# Designing a minibinder against a ChsH2 zinc ribbon protein

The target was a ChsH2 rubredoxin-like zinc ribbon domain-containing protein from Patulibacter, or possibly one domain of it.

Target sequence: MSTPLRIPICDRCALALWPPRTLCPRCGGGAWREGDGSRGRAEQTTDLTGDGAPRLATVRLDAGPVVIARAPGVAAGDRVTLSLDAGALQADPDPGSHDRG

Starting binder, a helical design of 90 residues: SLKKLKEQIYEMLDDFIKGIVAGMGVDKEKILKMKKKDLIKIIKGDKKLKKFAIKQFEKYAKEIKEYYKKFGLDELVDEYTNKTLNYLKN

Predicted structure:
């Protein structure tokens, strides 16, 4: 079952990142709050070889970090919604992004 | 400490590689148990993915480098980035 992506944000320095980690790589802090990671823009995509192989994308989250997601139906430049499904990120095109192609 | 900060920076760079492998459908528990060289070997097994991984990791690492430049850690980022790129390319 997939859920909208929530990402850790460092309480000390406000660095947002994915995946979660114990210590902040920027400031060394150990306290984290939960933030919205469900919105972003696909930057680049690649299709893996083989029939049915997933498309992957780099996605720039609105919160700042770049993540790697499975991205069926996503083109470079698309606005996407990020969800976590069984430990892997999924990016789906936002409503209306397909109207333009 | 500097040692801890270095470890966190390395993990941030390695996380990008792990994200690619996770996107291929490899289970998270399995990824956590894998060595970096083994993760990279999986990526190198697909020519399109290898090319994508090299290009996108370079962009990601450049952003990390620019961020840590103001802390005097840009050479550390470069060193680890180049090590990772060498594994991907060769």
């Amino acid at each position: 079952m997939s859920t909208p992506l929530r990402i850790p944000i460092c309480d000390r320095c406000a660095l947002a990142l994915w995946p979660p980690r114990t210590l902040c790589p920027r400031c060394g802090g150990g306290a984290w709050r939960e933030g919205d990671g469900s919105r972003g823009r696909a930057e680049q995509t690649t299709d893996l070889t083989g029939d049915g192989a997933p498309r992957l994308a780099t996605v720039r989250l609105d919160a700042g970090p770049v993540v790697i997601a499975r991205a069926p139906g996503v083109a470079a430049g698309d606005r996407v919604t990020l969800s976590l499904d069984a430990g892997a990120l999924q990016a789906d095109p936002d409503p209306g992004s397909h109207d333009r192609g | 400490s500097l040692k801890k900060l270095k470890e966190q920076i390395y993990e941030m760079l390695d996380d990008f590689i792990k994200g690619i492998v996770a996107g291929m459908g490899v289970d998270k528990e399995k990824i956590l148990k894998m060595k970096k060289k083994d993760l990279i070997k999986i990526i190198k097994g697909d020519k399109k993915l290898k090319k994508f991984a090299i290009k996108q990791f370079e962009k990601y690492a450049k952003e990390i480098k620019e961020y840590y430049k103001k802390f005097g850690l840009d050479e550390l980022v470069d060193e680890y980035t180049n090590k990772t790129l060498n594994y991907l390319k060769n």

The site on the target combined strands, carrying Gln44, Thr58, Arg60 and Ile68, with loops, carrying Pro19, Arg21, Pro25, Arg26, Leu48 and Thr49. The binder met it mainly through helices 1 and 4. All structures and binding effects described here were computed, and experiments would be needed to confirm them. Each round made one edit to the incumbent, the best design up to that point.

1. Gln8 to Tyr likely made the binder far looser than the incumbent. In helix 1, the glutamine had rested against target Leu23 and Pro25. The variant could not be placed on the target reliably, so it was only an inference that a rigid aromatic ring suited this loop less well than a slim, flexible amide. The edit was dropped.

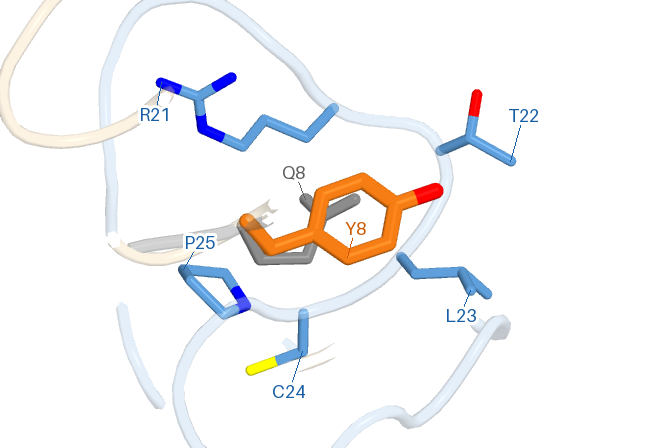
Gln8 to Tyr, with the old side chain in gray, the new one in orange, and target Arg21, Thr22, Leu23, Cys24 and Pro25 in blue. Dashes in these pictures mark polar contacts in a single prediction; the text counts only contacts that most of the models share.

2. Checked computationally, Tyr60 to Met looked like a major downgrade. This helix 4 tyrosine had only grazed target Val66, and the variant gave no trustworthy complex. So light a contact did not explain the loss, although the ring may have supported the binder's own fold. Tyr60 stayed.

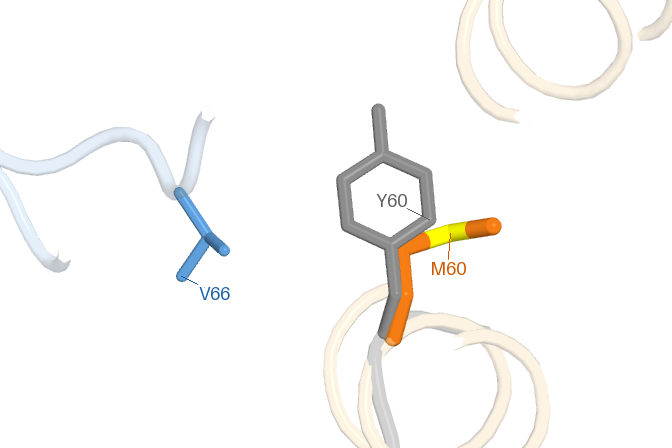
Tyr60 to Met near target Val66, with the variant overlaid on the earlier design's pose.

3. Following Gln8 to Phe, the complex was predicted to be much less stable. The glutamine's contacts with target Leu23 and Pro25 again gave way to an uncertain placement. Phenylalanine lacks tyrosine's hydroxyl, so the similar result pointed to their shared ring, or to the missing amide, as the trouble. The starting design remained the incumbent.

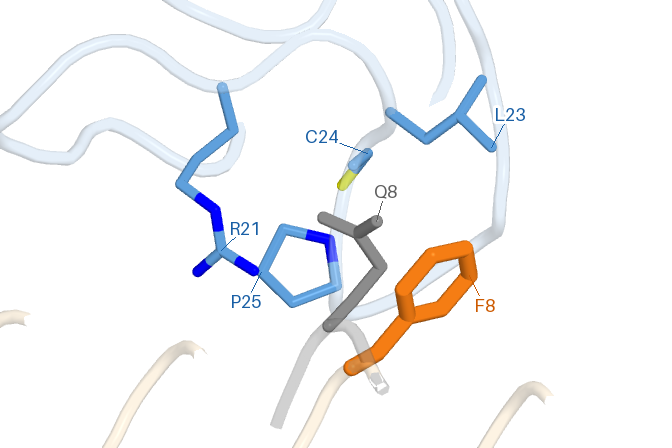
Gln8 to Phe beside target Arg21, Leu23, Cys24 and Pro25.

4. Glu11 to Gln roughly matched the incumbent in predicted binding. The helix 1 glutamate had lain against target Arg21 and formed a salt bridge with it, whereas the neutral glutamine hardly reached it. Binder Tyr67 also lost its hydrogen bond to target Arg26. The bridge seemed dispensable, perhaps because binder Asp15 also paired with Arg21. With nothing gained, the edit was not kept.

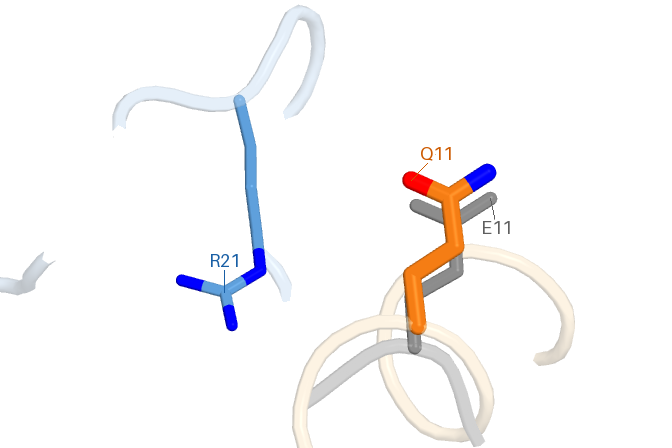
Glu11 to Gln next to target Arg21.

5. Gln56 to Tyr probably gave a much worse binder, according to the modelling. From helix 4, the glutamine had contacted target Gln44 and Thr58 and hydrogen-bonded to the latter. No dependable arrangement emerged for the variant. A bulky ring plausibly could not reproduce the amide's fit against these polar strand residues, and the edit was discarded.

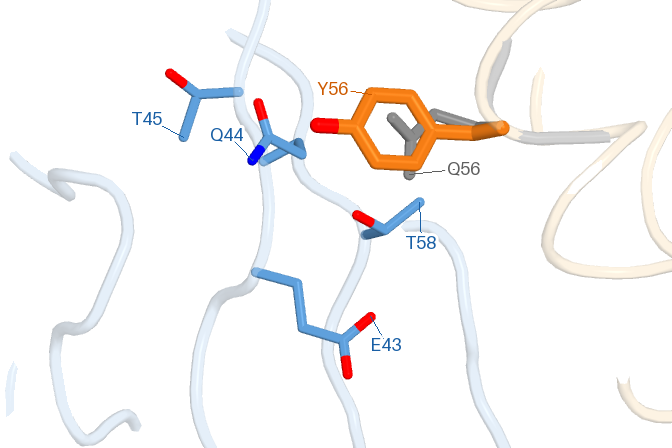
Gln56 to Tyr, overlaid on the earlier design's pose, with target Glu43, Gln44, Thr45 and Thr58.

6. Gly19 to Lys was expected to weaken binding sharply. The helix 1 glycine had just brushed target Ile68, and the variant's position was too uncertain for new contacts to be read. Lysine's length, or the cost of putting a charge beside a hydrophobic residue, may have been responsible. The incumbent was unchanged.

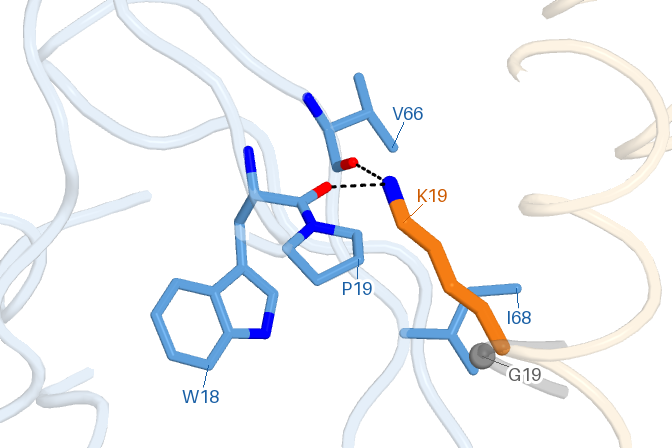
Gly19 to Lys among target Trp18, Pro19, Val66 and Ile68.

7. Gln56 to Leu made the binder far looser in the prediction. Leucine is close to glutamine in size but cannot make its side-chain hydrogen bond to target Thr58, and the variant found no convincing placement. Taken with round 5, this suggested that polar chemistry mattered here as well as bulk. Gln56 was retained.

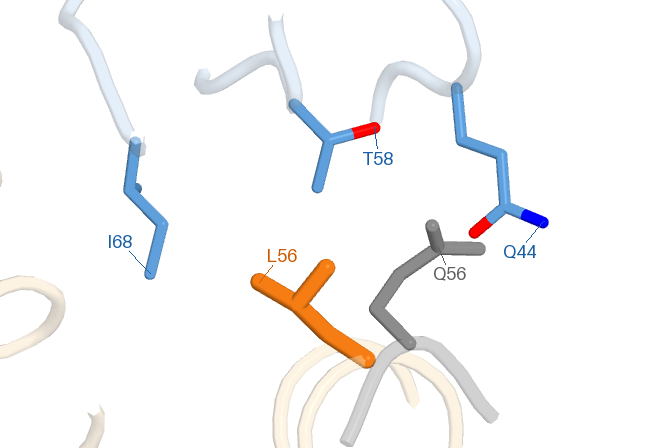
Gln56 to Leu with target Gln44, Thr58 and Ile68.

8. In silico, Leu49 to Tyr looked like a wash. The helix 4 leucine had made a hydrophobic contact with target Leu48. The tyrosine had no consistent partner, and the binder sat differently on the target, so the tie did not show that the two side chains did the same job. The edit was set aside.

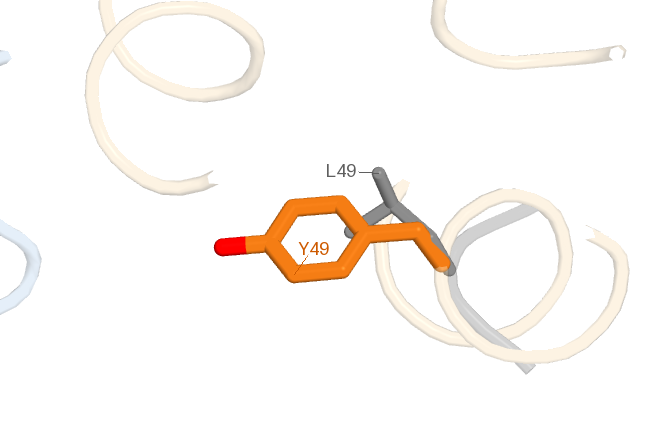
Leu49 to Tyr, with the old binder overlaid on the new pose and no target residue near enough to draw.

9. After Leu5 to Pro, the modelled complex was more stable. The leucine, near the start of helix 1, had leaned on target Pro25 and Arg26. The proline made no lasting target contact, and binder Tyr67 lost its hydrogen bond to target Arg26, so the contacts did not explain the gain. Proline is often tolerated in a helix's first turn and may have helped shape this end of the binder. The Pro5 design became the incumbent.

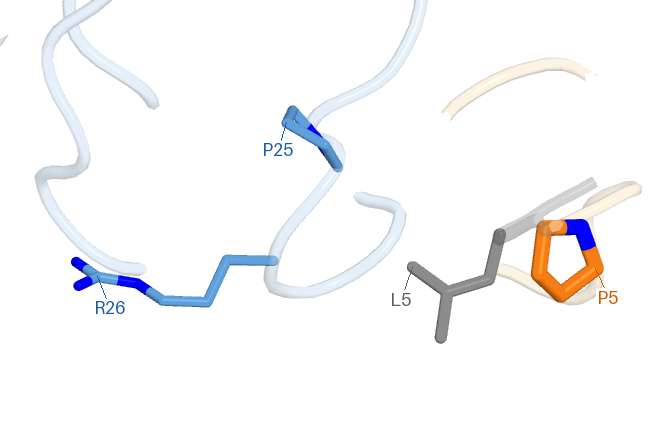
Leu5 to Pro near target Pro25 and Arg26.

10. Gln8 to Tyr, now alongside Pro5, underperformed the incumbent in computed binding. In this background the glutamine only skimmed target Leu23, Cys24 and Pro25, while the tyrosine pressed against Leu23 and Pro25. Closer contact thus brought no benefit, and the contacts alone left the loss unexplained. The edit was dropped.

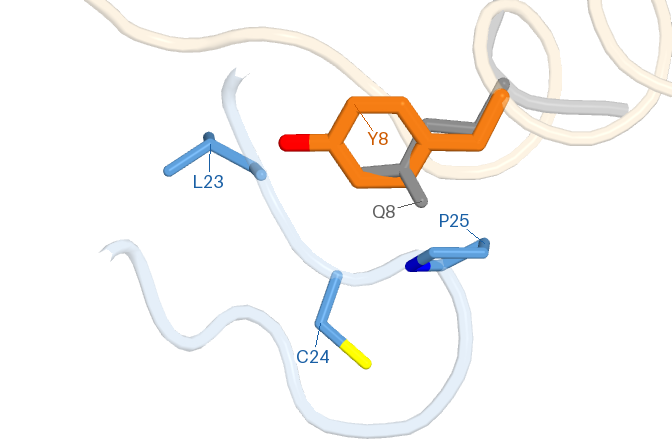
Gln8 to Tyr beside target Leu23, Cys24 and Pro25.

11. Lys28 to Arg probably yielded a worse binder, by the same calculations. The helix 2 lysine had no regular contact with the target. Arginine kept the positive charge and just reached target Pro19, while binder Tyr67 regained its hydrogen bond to target Arg26. Neither change accounted for the decline, and Lys28 stayed.

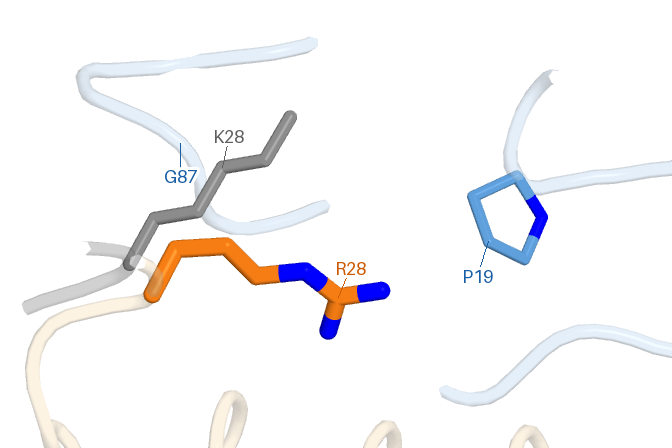
Lys28 to Arg with target Pro19 and Gly87.

12. Leu49 to Glu was expected to weaken binding greatly. The contact with target Leu48 disappeared, the glutamate found no stable partner, and the binder shifted its pose. Tyrosine had lost the same contact without a penalty in the earlier background, so the likelier problem was introducing a charge at a hydrophobic position. The edit was rejected.

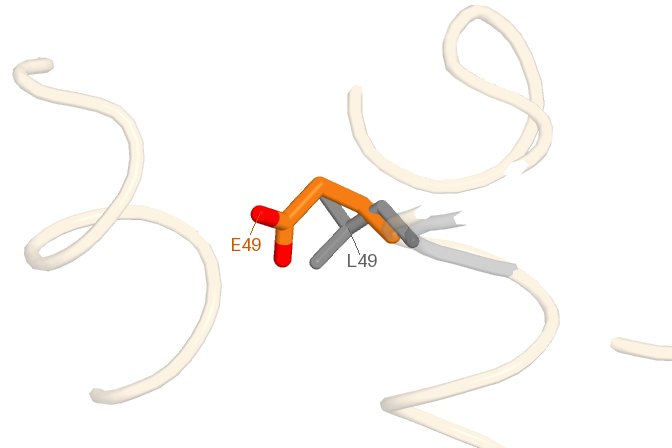
Leu49 to Glu, with the old binder superimposed on the new pose and no target residue within drawing range.

13. Gln8 to Trp likely left the binder looser than the incumbent. Where the glutamine had lightly touched target Leu23, Cys24 and Pro25, the large indole lay against Pro25 and Gly28. As in round 10, an aromatic ring reached the loop without helping, perhaps because its bulk disturbed the seating of helix 1. Gln8 was kept.

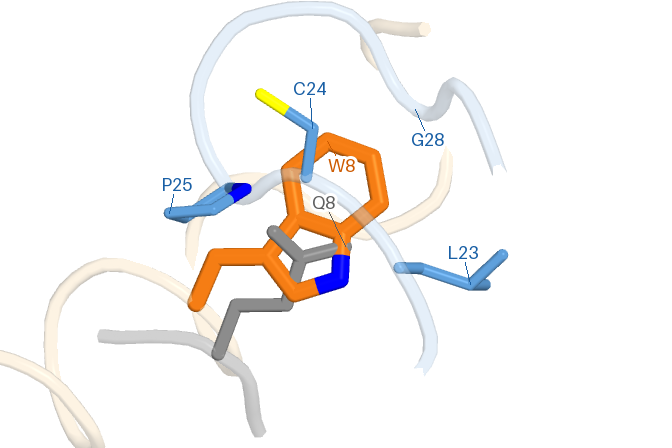
Gln8 to Trp beside target Leu23, Cys24, Pro25 and Gly28.

14. When modelled, Gly19 to Gln looked like a major upgrade. Glycine had scarcely met target Ile68, whereas glutamine nestled against it and hydrogen-bonded to its backbone. A neutral amide can satisfy an exposed backbone group on a strand without the charge that lysine brought in round 6. That may explain the contrast, although lysine was tried before Pro5 was present. Glutamine also favors a helix more than glycine does. The design with Pro5 and Gln19 became the incumbent.

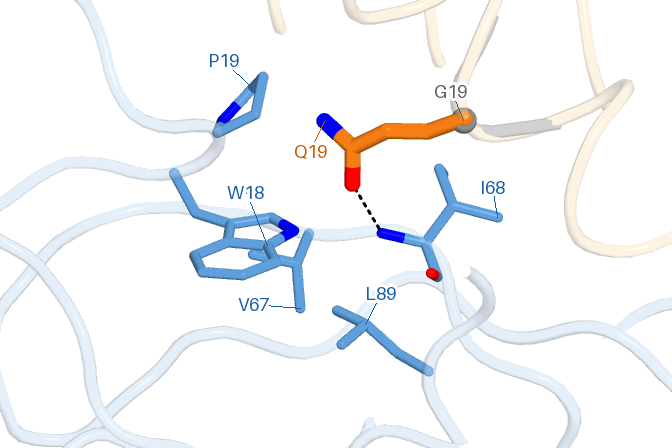
Gly19 to Gln among target Trp18, Pro19, Val67, Ile68 and Leu89.

15. Following Gln56 to Thr, the complex was computed to be less stable. Threonine still touched target Thr58 but gave up the hydrogen bond to it and the contact with target Gln44. Elsewhere, binder Phe52 gained contact with target Leu56, binder Lys55 met target Gln44, and binder Lys59 formed a salt bridge with target Glu43, while binder Met12 lost contact with target Arg21. The additions did not compensate. Threonine, though polar, was presumably too short to stand in for glutamine, and the edit was dropped.

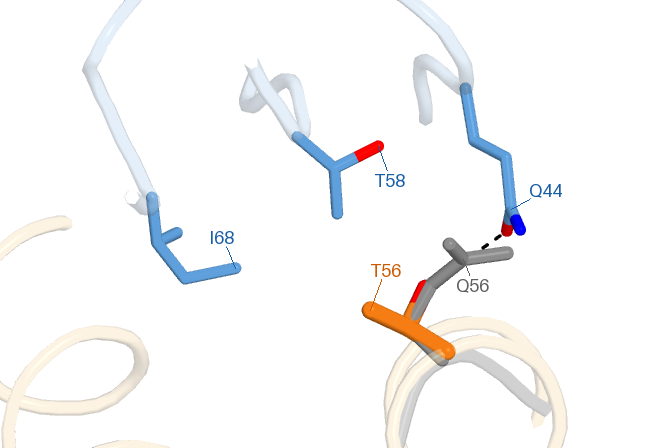
Gln56 to Thr with target Gln44, Thr58 and Ile68.

16. Gln8 to Trp, this time with both Pro5 and Gln19, fell short of the incumbent in predicted binding. The glutamine had rested on target Pro25, and the tryptophan spread across Leu23, Pro25 and Gly28. The wider footprint again failed to help, consistent with a cost of aromatic bulk that the contacts did not reveal. The edit was not kept.

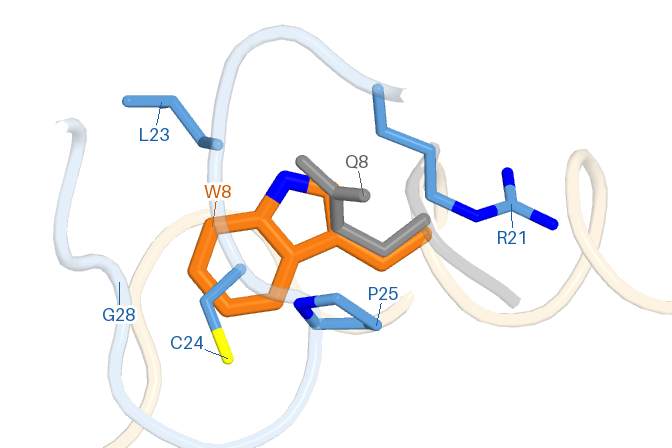
Gln8 to Trp beside target Arg21, Leu23, Cys24, Pro25 and Gly28.

The best design overall carried Leu5 to Pro and Gly19 to Gln. It was predicted to bind far better than the starting design, and its interface was modelled with confidence.

Final sequence: SLKKPKEQIYEMLDDFIKQIVAGMGVDKEKILKMKKKDLIKIIKGDKKLKKFAIKQFEKYAKEIKEYYKKFGLDELVDEYTNKTLNYLKN

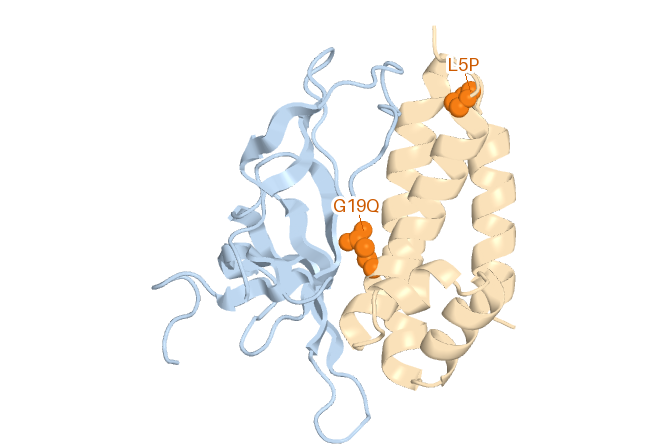
The whole final complex, with the target in pale blue, the binder in pale orange, and the side chains from Leu5 to Pro and Gly19 to Gln as orange spheres.

For this target, the predictions favored neutral amides long enough to hydrogen-bond to the strands: binder Gln19 to the backbone of target Ile68, and binder Gln56 to target Thr58. Hydrophobic contacts accompanied them, with binder Phe16 and Ile20 on target Ile68, binder Leu49 on target Leu48, and binder Phe52 across target Gln44, Thr45, Thr46 and Ala57. Among the acidic residues, binder Glu11 and Asp15 paired with target Arg21, binder Glu63 paired with target Arg60, and binder Asp46 hydrogen-bonded to target Thr49. Of these hydrophobic and acidic positions, only 11 and 49 were edited, and the charge at 11 appeared optional.

The predictions also favored proline over leucine at binder position 5, and keeping Gln8, Lys28 and Tyr60, for reasons the contacts left open. They argued against aromatic rings at 8, lysine at 19, glutamate at 49, and tyrosine, leucine or threonine at 56. Overall, they rewarded well-placed hydrogen bonds to the target's strands and penalized extra bulk against its Pro25 loop.